The target was a DUF5615 domain-containing protein from Actinomycetota, and the sequence used may represent just one domain of it.

Target sequence: MKLALDHHYSRRIAEQLRELGHDVVAAVEVGWETMEDTDVLDRCRDEGRALLTNNVADFALIARRWQESGQEHLGIVFTSDSSMPRTMDTIGRYVEVLDDLMSQYPGRLAFAGRVHWLNG

Starting minibinder: SMSLRERMEEAARELGISPEEAIRLFRRFMRSIGADIENFEEFLEENLEVFVEMLEYAAESGKLEEIRREIQ

Predicted starting complex, target first:
């Protein structure tokens, strides 16, 4: 899969995953931090990317609306701060867990329509 | 400040449902959007903050009835 990290995640995660050979961008690297949530998900679909986000409420509702209208996203990966804290000390954990996930689903469409929860 | 359990109980009270019903709705909603949660009880324990935030969102937005209709 290809992955986009929303603006709440460190660009260092994306950089390290790219060093491991994965196609990853962070929203802070590509200027998405001011986009509306629906536009973020549209852009991810247009670029062939799953989305990593901790904004569960907003994106879960967007995912439901897409399902109702017959649209399909290319995957949403959720985290919460209780399960996967976002600190300098956890960048390596994020890289480890995401490397494993992306290695299991290398195909562009392998994660389409799926919602997944990262657990640390 | 309020604990996650206290926030959950307050949001459920505002919606007029029991915490047990709120949990059942949350499970059904997550399934309806394509979340495949193998062990829901373990998931809930690890992600209680997510559940509480979703419940608070429903209480604030008034969308509980819409959610019930959509996830039968």
């Amino acid at each position: 899969m290809k992955l986009a990290l929303d603006h709440h995640y460190s660009r260092r995660i994306a950089e390290q995953l790219r060093e491991l050979g994965h196609d990853v961008v962070a929203a802070v690297e590509v200027g998405w931090e001011t986009m509306e949530d629906t536009d973020v998900l549209d852009r991810c679909r247009d670029e062939g990317r799953a989305l990593l986000t901790n904004n569960v409420a907003d994106f879960a509702l967007i995912a439901r609306r897409w399902q109702e209208s017959g649209q399909e996203h290319l995957g949403i990966v959720f985290t919460s701060d209780s399960s996967m804290p976002r600190t300098m000390d956890t960048i390596g954990r994020y890289v480890e867990v995401l490397d494993d996930l992306m290695s299991q689903y290398p195909g562009r469409l392998a994660f389409a329509g799926r919602v997944h929860w990262l657990n640390g | 400040s309020m604990s996650l359990r206290e926030r959950m109980e307050e949001a459920a009270r505002e919606l007029g449902i029991s915490p047990e019903e709120a949990i059942r709705l949350f499970r059904r909603f997550m399934r309806s959007i394509g979340a495949d949660i193998e062990n829901f009880e373990e998931f809930l324990e690890e992600n209680l903050e997510v559940f509480v935030e979703m419940l608070e969102y429903a209480a604030e937005s008034g969308k509980l009835e819409e959610i019930r209709r959509e996830i039968q």

The site combined a helical stretch of the target, from V56 to E68, with strand residues F78, V115, H116 and W117 and a polar loop from S80 to S83. In the 72-residue starting binder, F29, I33, M54 and Y57 lay against the helical stretch, while M30, F43 and V50 gathered around target W117. All structures and binding effects described here were computed, and however reasonable they look, none was measured. Each design was built on, and compared with, the best one so far, called the baseline.

D36->E + F43->I left predicted binding about the same. In the baseline, loop residue D36 only grazed target V115, and F43 in helix 3 rested on target W117. The variant could not be placed reliably, so it was unclear whether isoleucine replaced the aromatic contact. Neither mutation was kept.

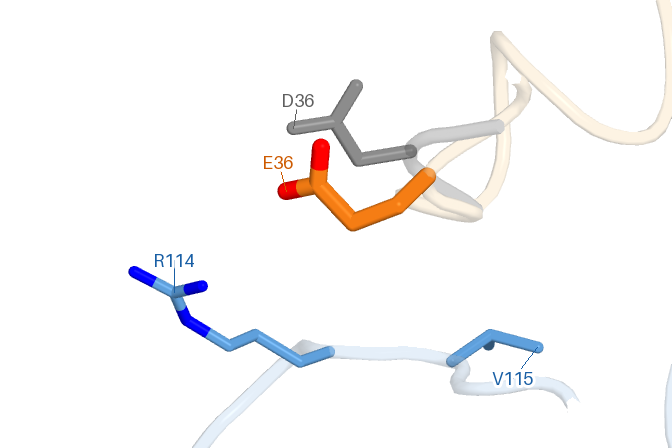
D36->E near target R114 and V115, with the old side chain in gray, the new one in orange and target residues in blue. The close-ups each come from a single predicted structure, whose polar contacts are dashed; some don't hold up in repeat predictions, and the text doesn't count them.

F29->Q + I33->Y + Y57->E + K63->W underperformed in silico. Binder F29, I33 and Y57 had together covered target A57, A60, L61 and R64, while K63 sat near target R65. No dependable pose emerged. Putting glutamine and glutamate over a largely nonpolar surface may have hurt, but the individual effects could not be separated.

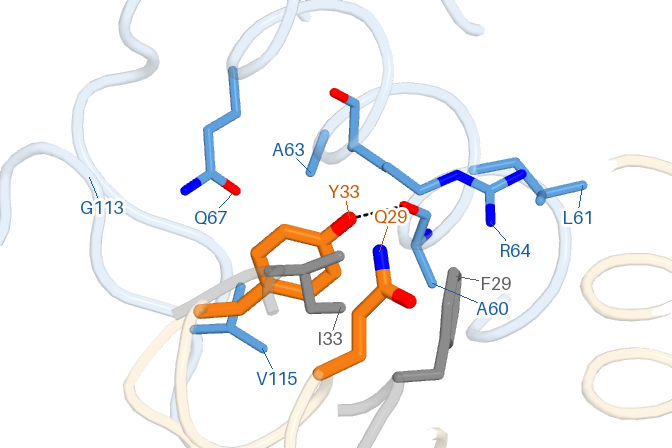
I33->Y and F29->Q with target A60, L61, R64, Q67 and V115.

I33->N + V50->F came out behind in the prediction. I33 in helix 2 had fitted against target A60, R64 and V115, and V50 in helix 4 against target V56 and W117. A polar amide could have been a poor match for the first spot and a ring too bulky for the second, though no trustworthy structure supported either idea.

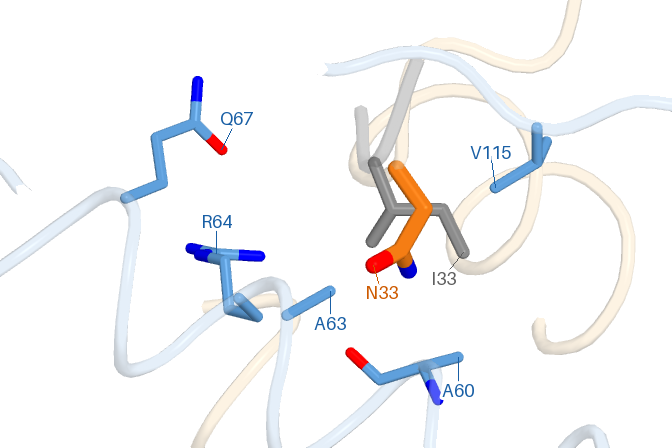
I33->N beside target A60, R64 and V115.

I33->W + V50->F was predicted to bind more weakly. Both side chains grew, at positions already in contact with target A60 and W117 respectively, and the binder's placement was uncertain. Crowding was plausible, but since this design shared F50 with the previous one, neither isolated position 33.

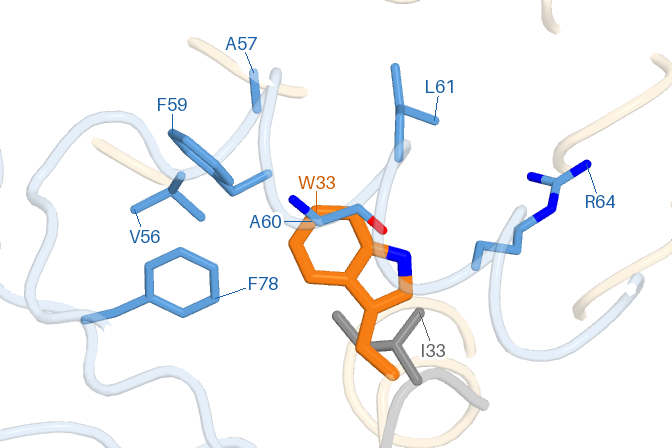
I33->W, laid onto the baseline pose, among target V56, A60, L61, R64 and F78.

E49->D + E70->Y outperformed the baseline by a wide margin in silico. Binder E49 had only brushed target S82, whereas the shorter aspartate hydrogen-bonded to that serine and to the backbone of target D81 and S82. In helix 5, E70 had touched target R64 while holding its negative charge near target E68. Tyrosine removed that charge, lay against target L61, R64, R65 and E68, and hydrogen-bonded to E68.

Elsewhere, binder K63 and E66 gained contact with target L61, although E46 lost a backbone hydrogen bond to target S82. Either mutation could have driven the improvement, and both entered the new baseline.

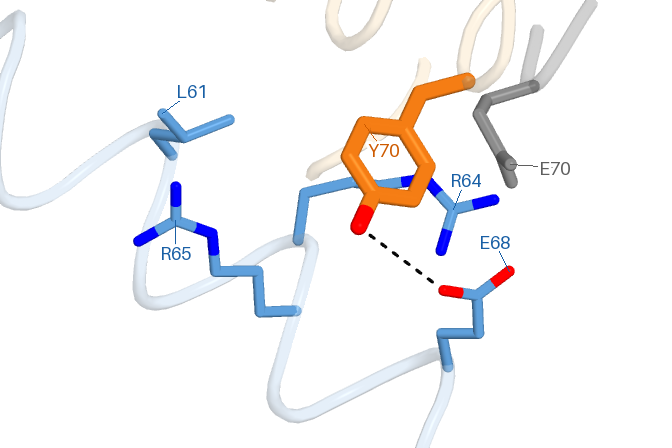
E70->Y with target L61, R64, R65 and E68.

I33->A + E46->Q was computed to be unfavorable. Alanine retained contact with target A60 and made a backbone hydrogen bond to target Q67, but both it and binder F29 lost their packing against target R64. Position 46 stayed at the fringe of the target's serine loop, making the truncated isoleucine the likelier cause.

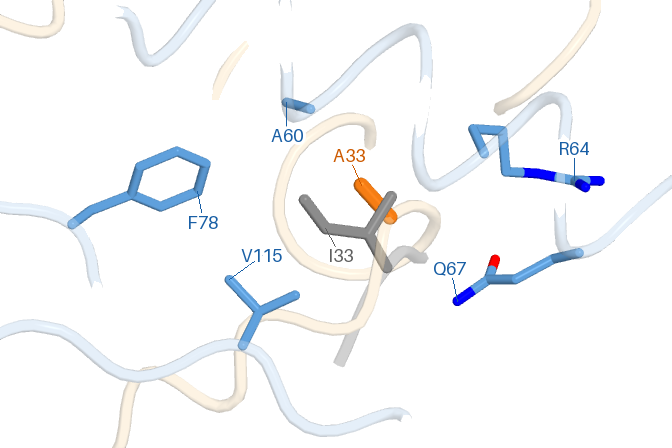
I33->A near target A60, R64 and Q67.

K63->V, on its own, was predicted to bind much more tightly. The binder's lysine had touched target L61 but brought a positive charge close to target R65. Valine preserved the L61 contact without the charge, suggesting that relief of repulsion mattered. The gain came even though binder E66 and Y70 drew away from target L61 and binder R69 lost a salt bridge to target E68. V63 was carried forward.

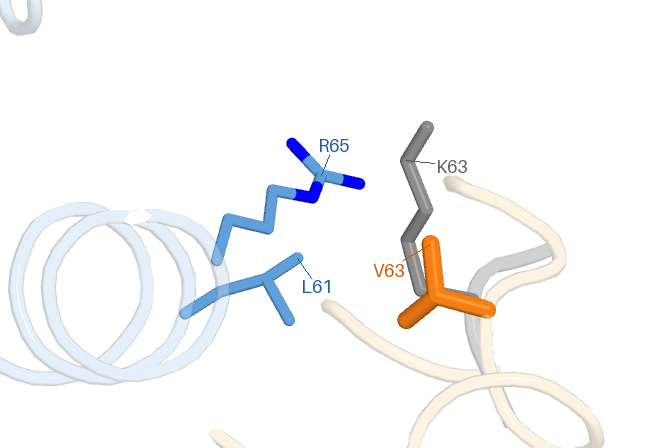
K63->V beside target L61 and R65.

I33->V + F43->R + E46->L + E66->S fell far behind in the prediction. These mutations altered the binder's packing partners for target A60, R64 and W117, and removed the carboxylate that had formed a salt bridge with target R65. Any of those changes might have been costly, and without a reliable pose none could be singled out.

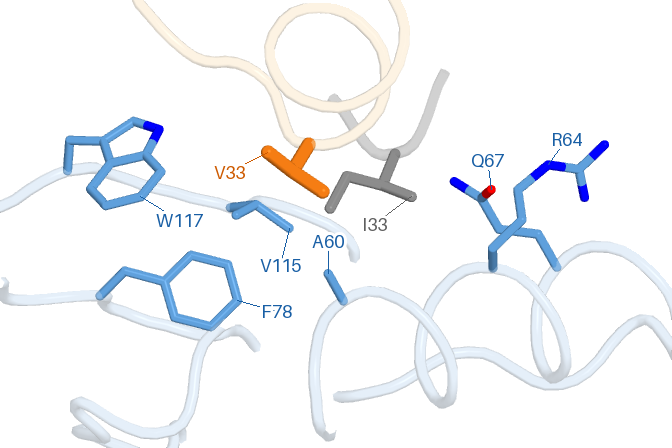
I33->V, superimposed on the baseline pose, with target A60, R64, V115 and W117.

F43->L + Y57->R markedly underperformed in silico. Leucine still touched target W117. Binder Y57 had rested on target A57 and D58 and hydrogen-bonded to D58, while arginine kept the A57 contact and formed a salt bridge with D58. The contacts did not explain so large a drop, though the two lost aromatic rings may have offered a better fit.

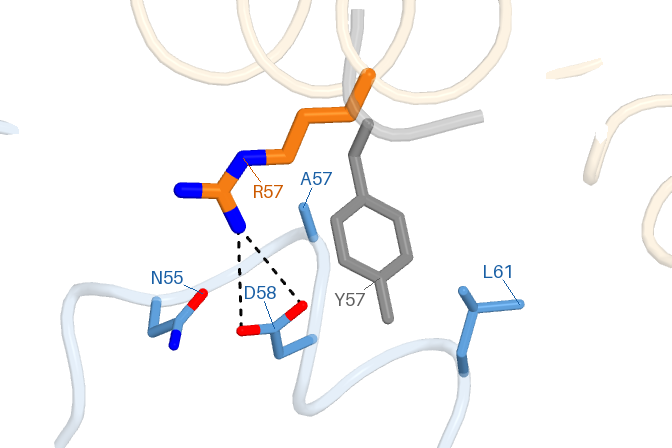
Y57->R with target N55, A57, D58 and L61.

For I33->L + Y70->W, predicted binding was much weaker. Leucine retained target A60 and R64 and also reached target A63 and V115. Where binder Y70 had lain on target R64 and E68, tryptophan lay on target L61, R64 and R65 and hydrogen-bonded to E68. Nothing here clearly accounted for the loss: touching more of the target did not guarantee a better prediction.

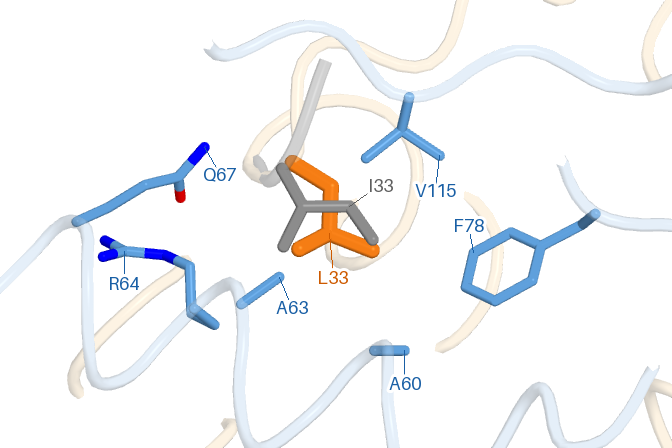
I33->L among target A60, A63, R64, Q67 and V115.

F29->L + D49->K was computed to be strongly unfavorable. The ring of binder F29 had spanned target A60, L61 and R64, but leucine reached only R64. Lysine gave up the aspartate's hydrogen bond to target S82 and found no stable partner. Binder N47 also lost its hydrogen bond to target S83, and V50 its contact with target W117, so both the helical and loop sides of the site appeared to suffer.

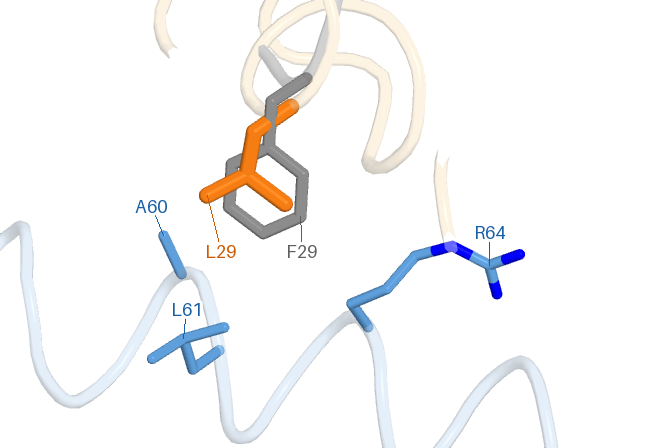
F29->L beside target A60, L61 and R64.

F29->D + A35->L + V63->L + E66->K came out far behind in the prediction. Binder A35 and V63 had touched target V115 and L61 respectively, and both positions stayed nonpolar. The charge changes looked more disruptive: aspartate replaced a ring covering target A60 and L61, and lysine replaced the acidic partner of target R65. This remained an inference, as the complex could not be modelled with confidence.

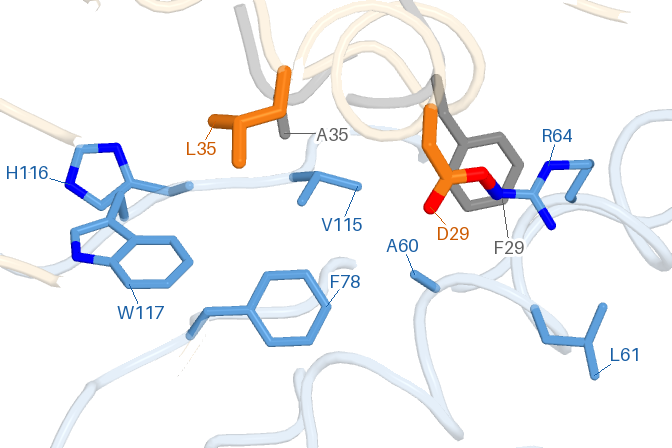
A35->L and F29->D with target A60, L61, R64, V115 and W117.

A35->I + I37->L + F43->Q + E66->D underperformed heavily in silico. Isoleucine extended position 35 from target V115 to target F78 and W117, while position 37 remained marginal. However, glutamine abandoned the contact that binder F43 had made with target W117, and the shorter D66 no longer formed a salt bridge with target R65. Those losses may have outweighed the added packing.

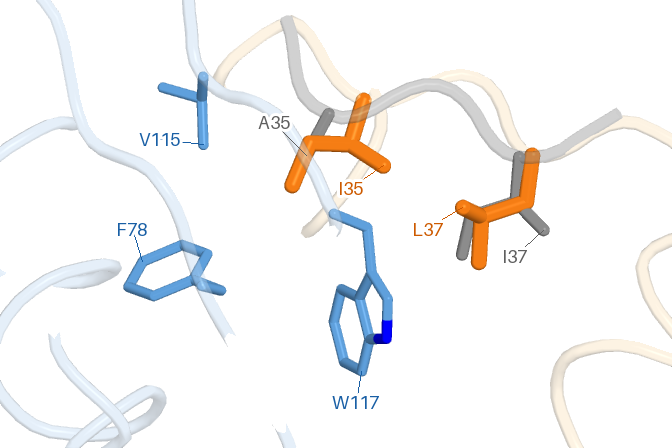
A35->I and I37->L near target F78, V115 and W117.

V50->F + Y70->L was predicted to bind far more weakly. Phenylalanine kept target V56 and W117 but lost target S80, and binder N47 lost its hydrogen bonds to target S80 and S83. Leucine still met target R64 and E68. Bulk at position 50 may have disturbed the loop contacts, consistent with the earlier F50 designs, although that mutation was never tested alone.

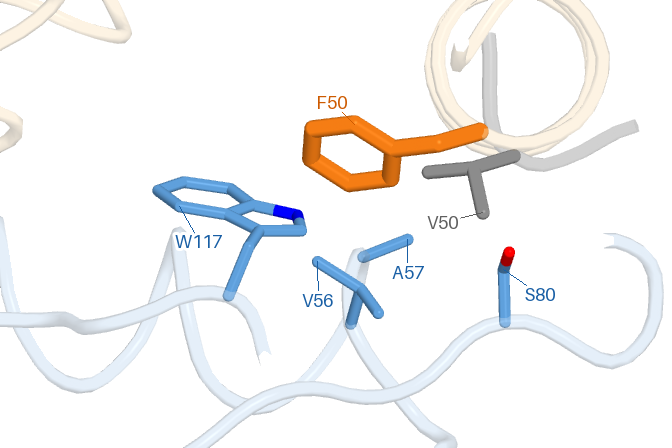
V50->F with target V56, A57, S80 and W117.

E46->I was computed to be roughly neutral. Binder E46 had only skimmed the target's serine loop. Isoleucine settled against target S83 and binder I33 gained target V115, while binder N47 lost its hydrogen bond to S83. These changes perhaps offset one another, and the baseline kept its glutamate.

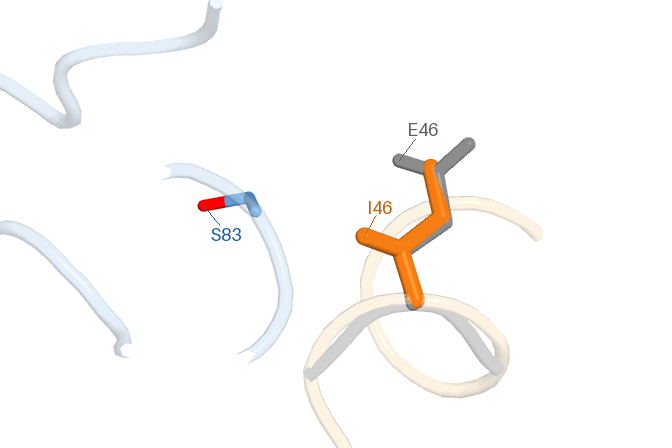
E46->I beside target S83.

M30->Y + I33->Y proved highly unfavorable in the calculation. Binder M30 had made only glancing contact with target A60 and W117, while I33 sat against target A60 and R64. Two large rings bearing hydroxyls may have overfilled this face of helix 2, but there was no reliable pose to confirm it.

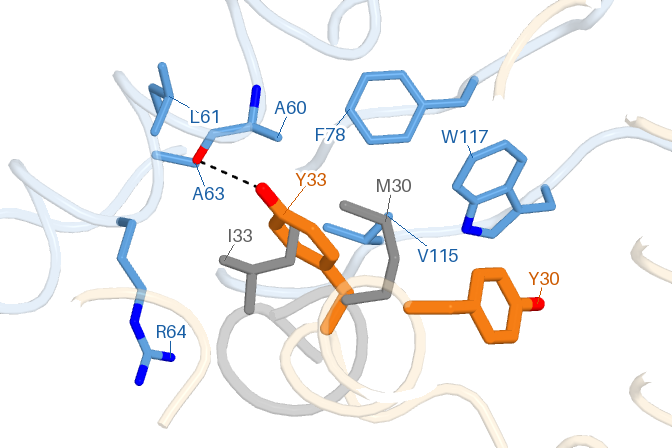
I33->Y and M30->Y with target A60, R64, F78, V115 and W117.

A35->L + M54->F came out ahead in the prediction. In the binder's loop, alanine had touched only target V115, whereas leucine also reached target F78 and W117. In helix 4, phenylalanine kept methionine's contact with target A57 but lost target V56. Binder N47 gained packing against target W117, as did Y70 against target L61.

Fuller coverage of the hydrophobic strands was a plausible explanation. Still, larger residues at position 35 had also appeared in two losing designs, and the share due to F54 was unknown. Both mutations joined the baseline.

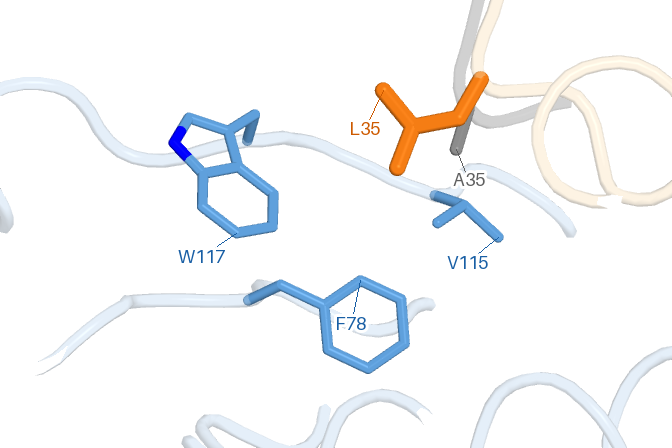
A35->L with target F78, V115 and W117.

F40->A + L44->V + V50->A + E60->R outperformed that baseline in silico. Binder positions 40, 44 and 60 had no persistent contact with the target before or after. Alanine at 50 gave up target V56 and S80 but retained W117, while binder F26 gained target W117 and M30 gained target F78 and W117. Smaller side chains may have let helix 2 settle closer to the strands, though no single mutation could be credited. All four were kept.

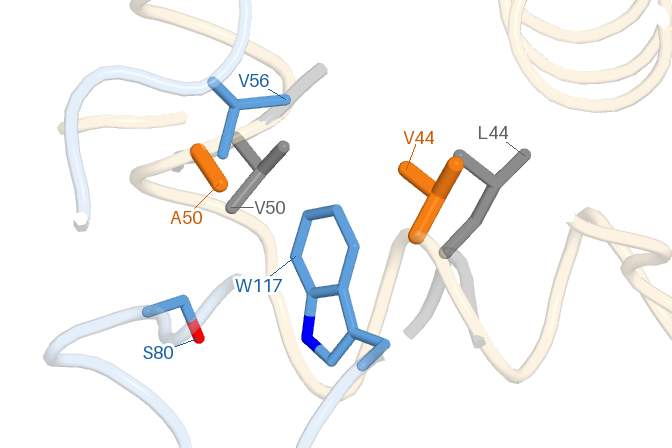
V50->A and L44->V near target V56, S80 and W117.

This design was the best overall, with a confidently modelled interface and much tighter predicted binding than the start. It carried A35->L + F40->A + L44->V + E49->D + V50->A + M54->F + E60->R + K63->V + E70->Y.

Final minibinder: SMSLRERMEEAARELGISPEEAIRLFRRFMRSIGLDIENAEEFVEENLDAFVEFLEYAARSGVLEEIRRYIQ

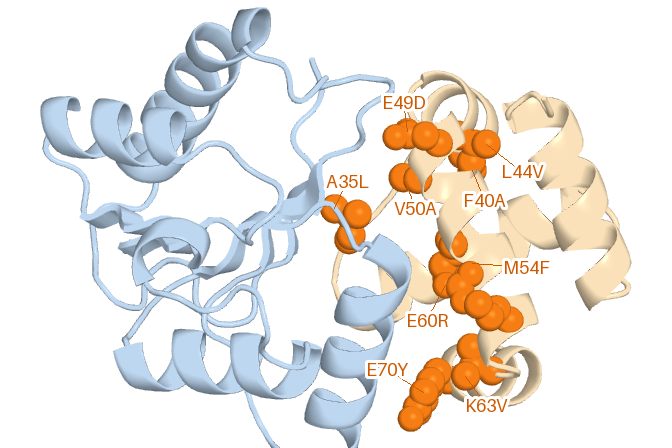
The whole final complex, with the target in pale blue, the binder in pale orange and side chains that differ from the start as orange spheres.

Along the target's helical stretch, the predictions favored nonpolar and aromatic cover: binder F29 and I33 over target A60 and R64, binder F54 and Y57 at target A57, a small uncharged V63 against target L61, and Y70 across target R64 and E68. Binder E66 and R69 supplied opposite charges for target R65 and E68. Around target W117, the preferred design placed hydrophobic F26, M30, L35 and F43 with a small residue at 50, while the target's serine loop was met by the short hydrogen-bonding side chains of binder N47 and D49.

The predictions disfavored designs that replaced binder F29 or I33, put phenylalanine at 50, made position 43 polar, charged position 57, or set a positive charge beside target R65. Only the benefit of replacing K63 with valine was isolated, so the other preferences rested on mutations made in combination.